A histidine on one of the target's helices sits among methionine, leucine and glutamine side chains, offering a binder both a ring to lie against and atoms to hydrogen-bond with. The target is a stress responsive A/B barrel domain from Streptomycetaceae, and the binder is an antibody Fv.

Target sequence: MIRNIVFFKLNDGVTAENPDVAAGVELVEALEKEIPEIRQWEFGGHALDRMPISYDFALNSLFEDVDAFLRFMHHPAHQAVIAHWQTFSSWVVVDMDV

Starting design: VH: EVQLVESGGGLIQPGGSLRLSCAASGFNFSNYDMSWVRQAPGKGLEWVSVIENFGETYYADSVKGRFTISRDNSKNTLYLQMSSLRAEDTAVYYCARAVVVNLDYWGQGTMVTVSS VL: DIQMTQSPFTLSASVGDRVTITCRASQSIYGFLNWYQQKPGKAPKLLIYAADTLQSGVPSRFSGSESGTDFTLTISSLQPEDFATYYCQQNLEYPYTFGQGTKVEIK

Co-folded model of the target and the binder:
């Protein structure tokens, strides 16, 4: 199975209360119902400010195999979410074979 | 408004070096992968190179070892350092922005002519 | 490297015609295929991404489809502004290779 982990960082001066970020959160949360390849989907904001450097959001998702993950990556709903988040953030990714 | 403006093109002799620049404005440059694509006169498009937002670089085999892509996020500028230039490098060079992996904005290009 | 084979190289058509351009990938690309339009002396313009999704601002007469490794760009009713060269590009893996182009000309 493929586990995809994404950590998002908002650009300087952008906060979680920004309407574009709020819309982006709704878009990410909606993907679970829109994309049948998704086996697990957990998304959340940074809750505990205990380290001097941290990320602002995290996504943890699971897919049956590489083919399912690539269909997810290609899916227009997923691409639209990425295009939206690029306007105010960047991210790092780990894809694990689990 | 999104803008990409290439510069630094010109006439150069074979074996010479040239640096192209692409000035970006109207978007958060550091969030996007940036690419160079070239087009020889009367020919099709050829993918040349990409630099990802975190700095990883990739090249077409035809330019690998001779061209270096780089970016300066503090200046919103993409670069292409070209060395050991050949006649087959004669082309219009476009810089392009990637949304996801799709080149959605292209500059107008800068012409590089490699000729004796 | 993934090779993209485009056909035809040149196509003559009249305003109002239905135009079809094909592109074949040398291996499975999972729909990671874009279509670009280029007019003489201009930069390319993204028309379609993800094989069949129209870029914002692109007229609905443009459509894309896929069957296995074969990809098709269709213009349902050709307009005067659609006379241009069209390129496909795979973007599954680097190098993101282009097809050689299809020039659509006035008949």
């Amino acid at each position: 199975m493929i586990r995809n982990i994404v950590f998002f960082k908002l650009n300087d001066g952008v906060t979680a209360e920004n309407p574009d970020v709020a819309a982006g959160v709704e878009l990410v949360e909606a993907l679970e119902k829109e994309i049948p390849e998704i086996r697990q989907w957990e998304f959340g904001g940074h809750a505990l400010d205990r380290m001097p450097i941290s990320y602002d959001f995290a996504l943890n998702s699971l897919f049956e195999d590489v083919d399912a993950f690539l269909r997810f990556m290609h899916h227009p709903a997923h691409q639209a979410v990425i295009a939206h988040w690029q306007t105010f953030s960047s991210w790092v990714v780990v894809d694990m074979d689990v | 408004e999104v803008q990409l403006v290439e510069s630094g093109g010109g006439l150069i002799q074979p074996g010479g070096s040239l640096r192209l620049s692409c000035a970006a404005s109207g978007f958060n440059f550091s969030n996007y992968d940036m690419s160079w694509v070239r087009q020889a006169p009367g020919k099709g498009l050829e993918w040349v190179s990409v630099i990802e937002n975190f700095g990883e670089t990739y090249y077409a085999d035809s330019v690998k070892g001779r061209f270096t892509i780089s970016r300066d996020n503090s200046k919103n500028t993409l670069y292409l350092q070209m060395s050991s230039l050949r006649a087959e490098d004669t082309a219009v060079y476009y810089c392009a922005r990637a949304v996801v992996v799709n080149l959605d904005y292209w500059g107008q290009g800068t012409m590089v002519t490699v000729s004796s | 490297d993934i090779q993209m084979t485009q056909s035809p190289f040149t196509l003559s058509a009249s305003v109002g015609d239905r135009v079809t351009i094909t592109c074949r990938a040398s291996q499975s690309i999972y729909g990671f295929l874009n279509w670009y339009q280029q007019k003489p002396g201009k930069a390319p313009k993204l028309l379609i991404y993800a094989a069949d999704t129209l870029q914002s601002g692109v007229p609905s007469r443009f459509s894309g489809s896929e069957s296995g490794t074969d990809f098709t760009l269709t213009i349902s009713s050709l307009q005067p502004e659609d006379f241009a060269t069209y390129y496909c590009q795979q973007n599954l893996e680097y190098p993101y290779t282009f097809g050689q182009g299809t020039k659509v000309e006035i008949k």

Every structure here, and every effect on binding, is a computational judgement of a modelled interface, not a measurement. Residues are numbered sequentially along each chain, not by an antibody scheme. Binder residues are marked heavy or light, and the rest belong to the target.

That histidine is His74. At the start, the light chain surrounds it and reaches Asp67, Leu70 and Met73. The heavy chain meets helical residues from Gln79 to Thr87, the loop residue Asn11 and the strand from Ser89 to Val92. Each trial is compared with the baseline, the best design so far.

Does the variant with heavy Val100→Phe and light Asp52→Tyr show enhanced predicted affinity over the starting design?

Result: Yes, enhanced. In CDR-H3, heavy Phe100 keeps the valine's contacts with Gln79 and Ile82 and its backbone hydrogen bond to Gln86, while also reaching Met73. In CDR-L2, light Asp52 has no steady partner, but tyrosine rests against His74. Both rings plausibly bury more surface, though their contributions cannot be separated. Both mutations enter the baseline.

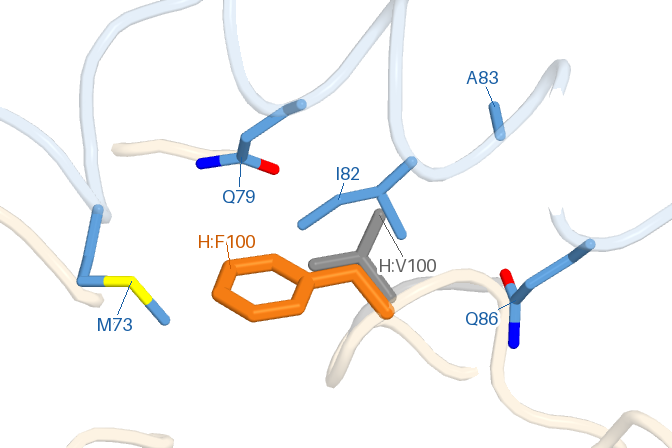
Heavy Val100→Phe near Met73, Gln79, Ile82 and Gln86, with the old side chain in gray, the new one in orange and target residues in blue. These views use one predicted model apiece and draw its polar contacts as dashes; the discussion ignores those that don't recur across predictions.

Is the light Tyr30→His variant predicted to bind more tightly or more loosely than the baseline?

Result: Neither; it binds about as well in the model. This CDR-L1 tyrosine hydrogen-bonds to Asp67 and touches both Asp67 and Leu70. Histidine keeps only the Leu70 contact, which suggests that the link to Asp67 adds little. The baseline retains tyrosine.

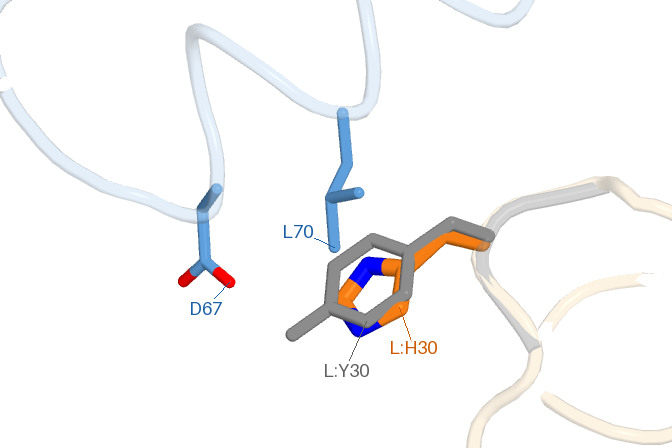
Light Tyr30→His beside Asp67 and Leu70.

Would dropping heavy Asp33→Gly from the panel mean missing a better binder?

Result: No, drop it; predicted binding declines. Neither residue makes steady contact with the target from this CDR-H1 position, so contacts do not explain the loss. Glycine may leave the loop too flexible.

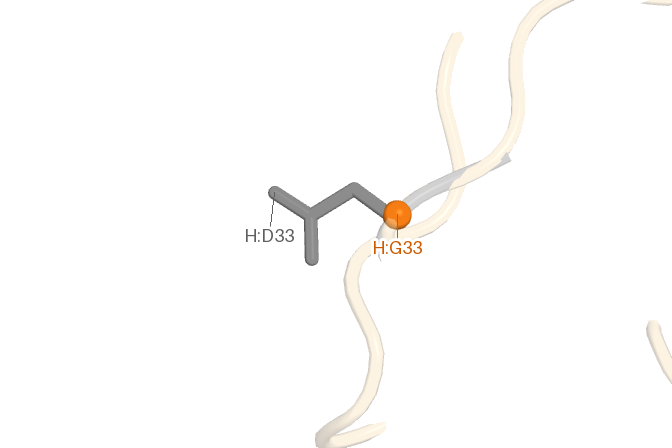
Heavy Asp33→Gly, with no target residue close enough to be drawn.

Could you say whether heavy Asn28→Ile is a favourable change for binding?

Result: Yes, it is predicted to be favourable. In CDR-H1, the asparagine hydrogen-bonds to Asn11 and the backbone of Thr87. Isoleucine gives up those bonds and lies against Asn11. Exposed hydrogen bonds compete with water, so a well-fitting nonpolar side chain may be worth more here. Heavy Ile28 joins the baseline.

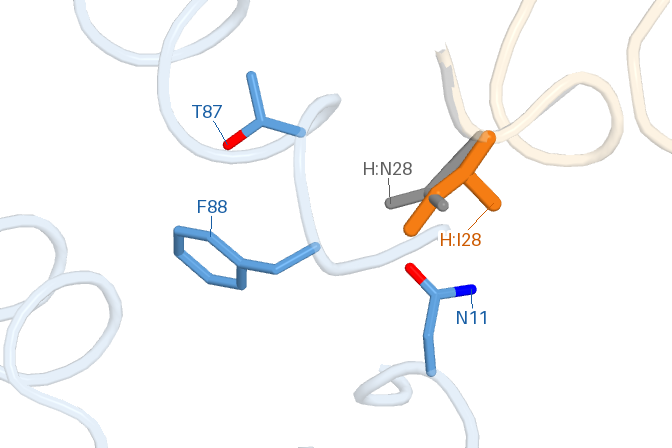
Heavy Asn28→Ile near Asn11, Thr87 and Phe88.

Would you expect heavy Tyr32→Leu to help the binder engage the target?

Result: No, it is expected to hinder engagement. In the baseline, this CDR-H1 tyrosine leans on Gln86 and hydrogen-bonds to its backbone. Leucine still touches Gln86, but its side chain cannot form that bond, and the backbone of heavy Asn31 also loses its bond to Gln86. The tyrosine seems to hold its neighbour in place as well as itself.

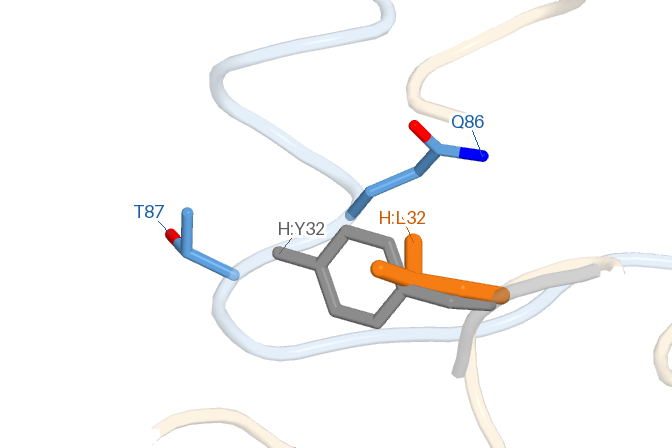
Heavy Tyr32→Leu beside Gln86 and Thr87.

Does combining light Gly31→Asp with light Phe32→Trp enhance predicted affinity?

Result: No, it is greatly diminished. In CDR-L1, the aspartate keeps glycine's backbone bond to His74 and adds side-chain contact and hydrogen bonding. Tryptophan touches Met73 and His74, as phenylalanine does. However, light Ala50 loses its backbone bond to His74, and light Tyr52 loses both His74 and Pro76, which it also touches in the baseline. The added bulk may push CDR-L2 away, though neither mutation can be blamed individually.

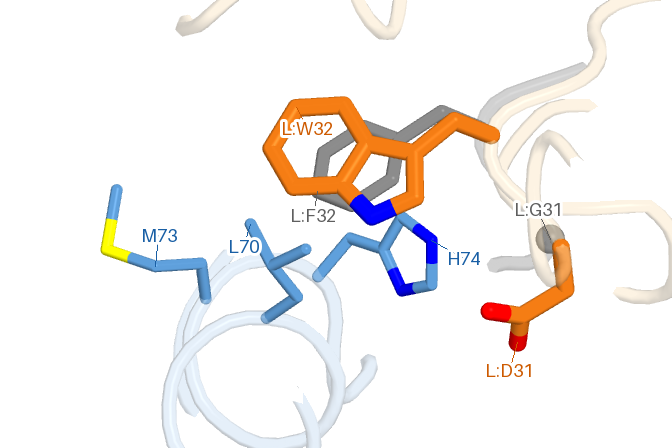
Light Gly31→Asp and light Phe32→Trp near Leu70, Met73 and His74.

Would the heavy Ile28→Thr variant hold the target more tightly or more loosely than the baseline?

Result: More loosely, the model predicts. Threonine is branched like isoleucine but smaller and more polar, and it only grazes Asn11 and Thr87. The bonds to Gln86 from heavy Tyr32 and the backbone of heavy Asn31 also disappear. Isoleucine's firmer fit against Asn11 may steady the whole loop.

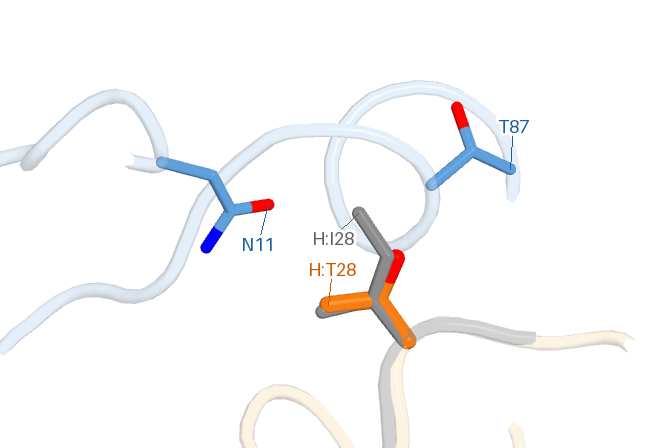
Heavy Ile28→Thr beside Asn11 and Thr87.

If we left out light Tyr49→Ser with light Tyr52→Met, would we miss a better binder?

Result: No; computed binding declines. Light Tyr49, a framework residue, lies against Gln79, which serine scarcely reaches. Methionine makes no steady contact where light Tyr52 covers His74 and Pro76. Heavy Asn31 also loses its backbone bond to Gln86. Lost aromatic cover is a likely cause, but each mutation's share is unknown.

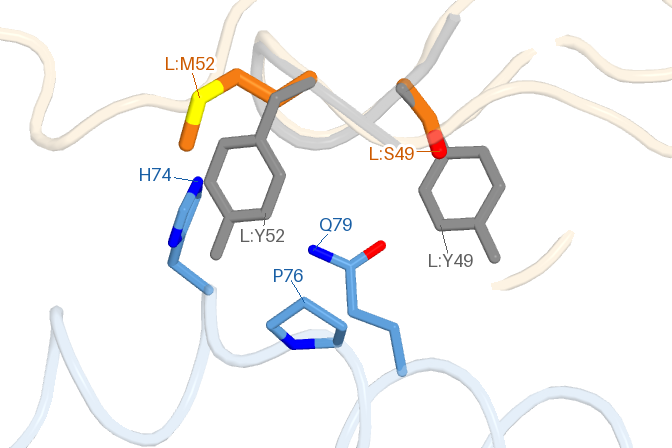
Light Tyr49→Ser and light Tyr52→Met near His74, Pro76 and Gln79.

Is heavy Phe100→Tyr together with light Phe32→Leu a favourable change?

Result: No, it is predicted to be strongly unfavourable. Heavy Tyr100 keeps Met73, Gln79 and Ile82 and gains a hydrogen bond to His74, but loses the backbone bond to Gln86. Light Leu32 keeps His74 and loses Met73. Light Gly31 and light Ala50 both let go of His74. Either mutation could be disturbing the fit around the histidine.

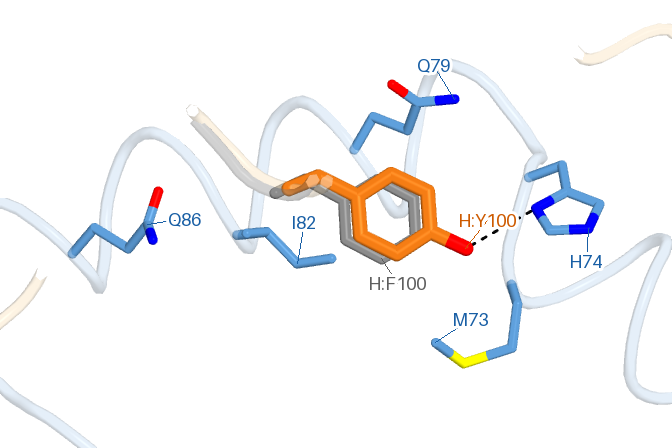
Heavy Phe100→Tyr near Met73, His74, Gln79, Ile82 and Gln86.

Should heavy Tyr32→Arg with light Tyr52→Asn help the binder engage?

Result: No, the pair is expected to hinder it severely. Arginine touches Gln86 without the tyrosine's bond to its backbone, and heavy Asn31 again loses its backbone bond there. Light Asn52 has no steady contact with His74 or Pro76. Both chains give up interactions, which may account for the size of the decline.

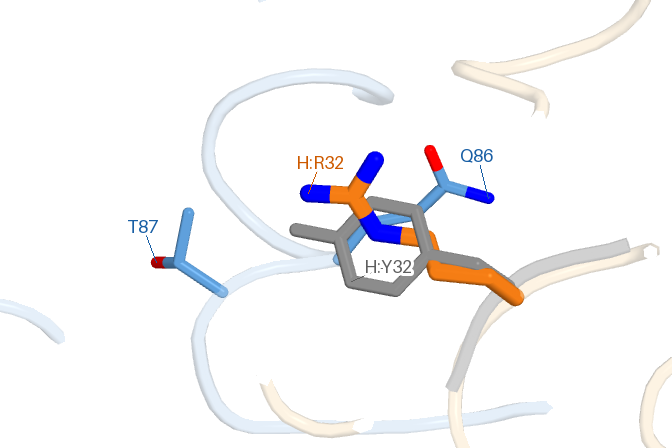
Heavy Tyr32→Arg beside Gln86 and Thr87.

Does the variant with heavy Ile28→Thr and light Leu92→Ala show enhanced predicted affinity?

Result: No, it is much diminished. Threonine again only brushes Asn11 and Thr87, and the backbone bond from heavy Asn31 to Gln86 goes. In CDR-L3, alanine is too short to keep the leucine's contact with Leu70. Since threonine alone costs less, that hydrophobic contact probably matters.

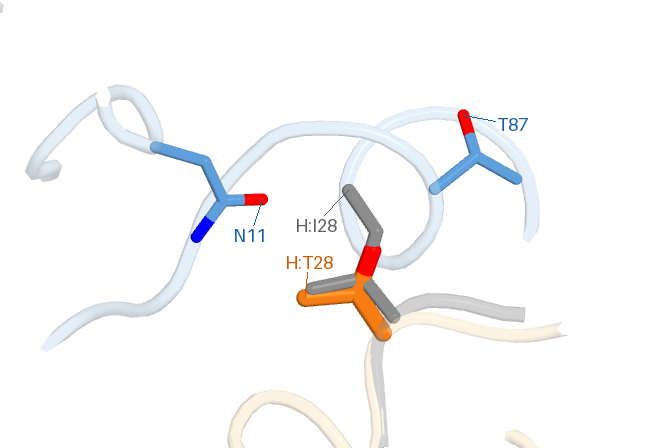
Heavy Ile28→Thr near Asn11 and Thr87.

Can you tell whether heavy Phe54→Tyr tightens or loosens binding?

Result: Neither; predicted binding is about the same. Either ring in CDR-H2 rests against Trp91 and Val92 on the strand. The new hydroxyl hydrogen-bonds to Ser90, perhaps only repaying the cost of leaving water. Phenylalanine stays in the baseline.

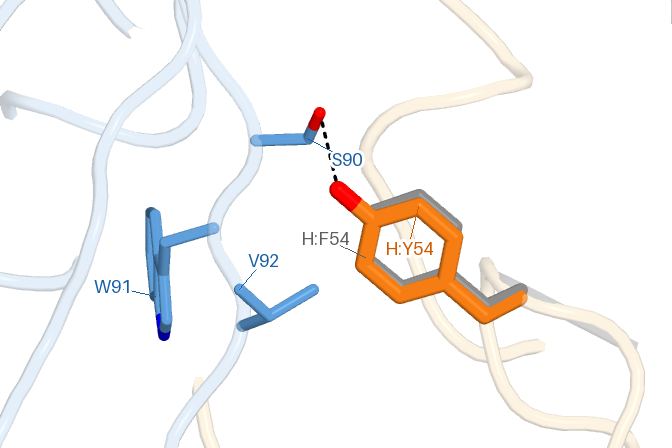
Heavy Phe54→Tyr beside Ser90, Trp91 and Val92.

Would setting aside heavy Tyr32→Leu with heavy Asn102→Gln cost us a better binder?

Result: No; predicted binding falls sharply. Leucine loses the same bonds to Gln86 as before. In CDR-H3, glutamine preserves the asparagine's hydrogen bond to Gln79. The pair fares worse than leucine alone, hinting that the longer amide fits poorly, although the contacts do not show why.

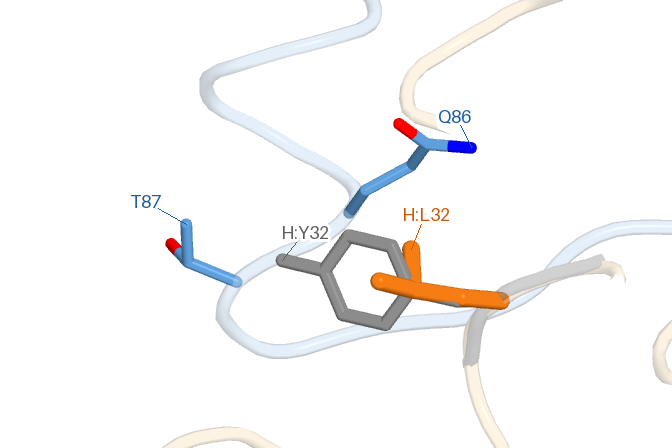
Heavy Tyr32→Leu near Gln86 and Thr87.

Would you call light Ala50→His a favourable change?

Result: No, it is highly unfavourable in the model. This CDR-L2 alanine touches His74 and bonds to it through its own backbone. Histidine keeps both interactions, adds a bond to the His74 backbone and reaches Gln79. Across the interface, however, heavy Tyr32 loses its bond to Gln86. A ring in this close space may shift how the whole antibody sits.

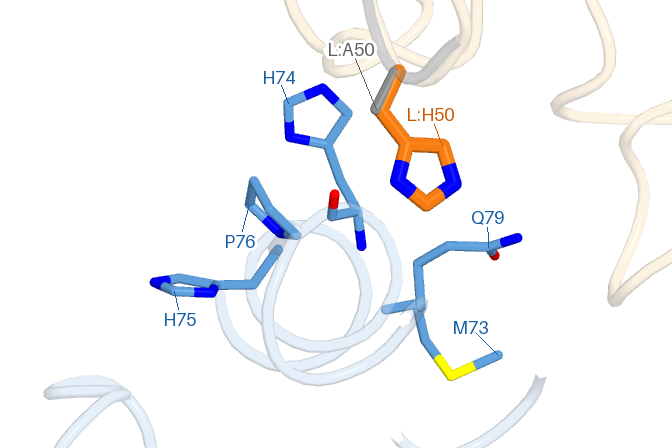
Light Ala50→His near Met73, His74, His75, Pro76 and Gln79.

Would you expect heavy Tyr32→Asp to aid engagement?

Result: No, it is predicted to hinder it greatly. Aspartate hydrogen-bonds to Gln86, as the backbone of heavy Ala98 now does too. But the tyrosine's ring contact and its bond to the Gln86 backbone are gone, along with the backbone bond from heavy Asn31. The new bonds apparently cannot make up for these, and partly burying a charge may add to the cost.

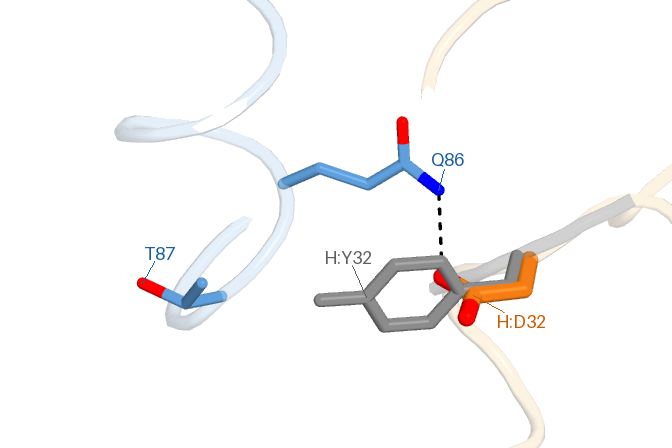
Heavy Tyr32→Asp beside Gln86 and Thr87.

Does light Phe32→Leu with light Tyr49→Phe enhance predicted affinity over the baseline?

Result: No, it is markedly diminished. Light Phe49 keeps the Gln79 contact, whereas light Leu32 loses Met73, and light Gly31 and light Ala50 release His74. The same losses accompany this leucine in its earlier pairing, making it the likelier cause, though it is never tested alone.

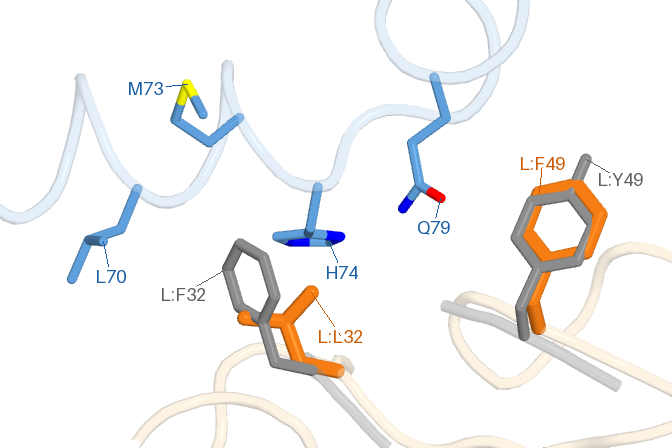
Light Phe32→Leu and light Tyr49→Phe near Leu70, Met73, His74 and Gln79.

The best design overall carries heavy Asn28→Ile, heavy Val100→Phe and light Asp52→Tyr. It is predicted to bind far better than the start, and its interface is modelled with confidence.

Final design: VH: EVQLVESGGGLIQPGGSLRLSCAASGFIFSNYDMSWVRQAPGKGLEWVSVIENFGETYYADSVKGRFTISRDNSKNTLYLQMSSLRAEDTAVYYCARAVFVNLDYWGQGTMVTVSS VL: DIQMTQSPFTLSASVGDRVTITCRASQSIYGFLNWYQQKPGKAPKLLIYAAYTLQSGVPSRFSGSESGTDFTLTISSLQPEDFATYYCQQNLEYPYTFGQGTKVEIK

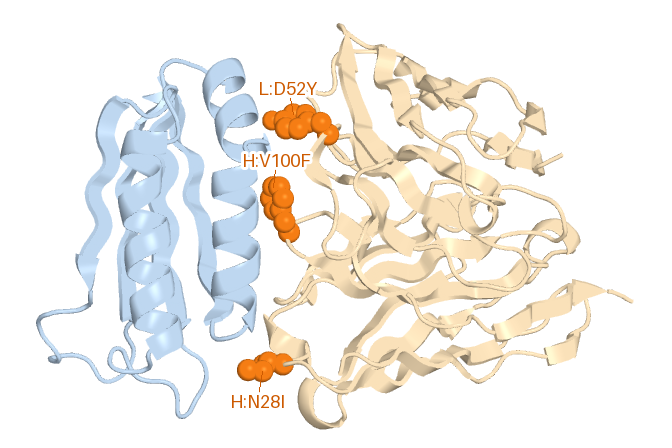
The whole final complex, with the target in pale blue, the binder in pale orange and the side chains that differ from the start as orange spheres.

What does this target want from a binder? Around His74, the predictions favour small residues at light 31 and 50, bonding through their backbones, flanked by light Phe32 and light Tyr52. Heavy Phe100 spans Met73, Gln79 and Ile82, with light Tyr49 and heavy Asn102 also meeting Gln79 and light Leu92 covering Leu70. Much of this evidence comes from paired mutations, so individual preferences are less certain.

Around Gln86 and Asn11, the predictions favour tyrosine at heavy 32 beside the hydrogen-bonding heavy Asn31, and nonpolar isoleucine at heavy 28. Light 30 accepts tyrosine or histidine, and heavy 54 accepts phenylalanine or tyrosine. The predictions argue against crowding His74, replacing heavy Tyr32 with an aliphatic or charged residue, and putting glycine at heavy 33. They give little reason to chase extra hydrogen bonds, especially where making them disturbs contacts already in place.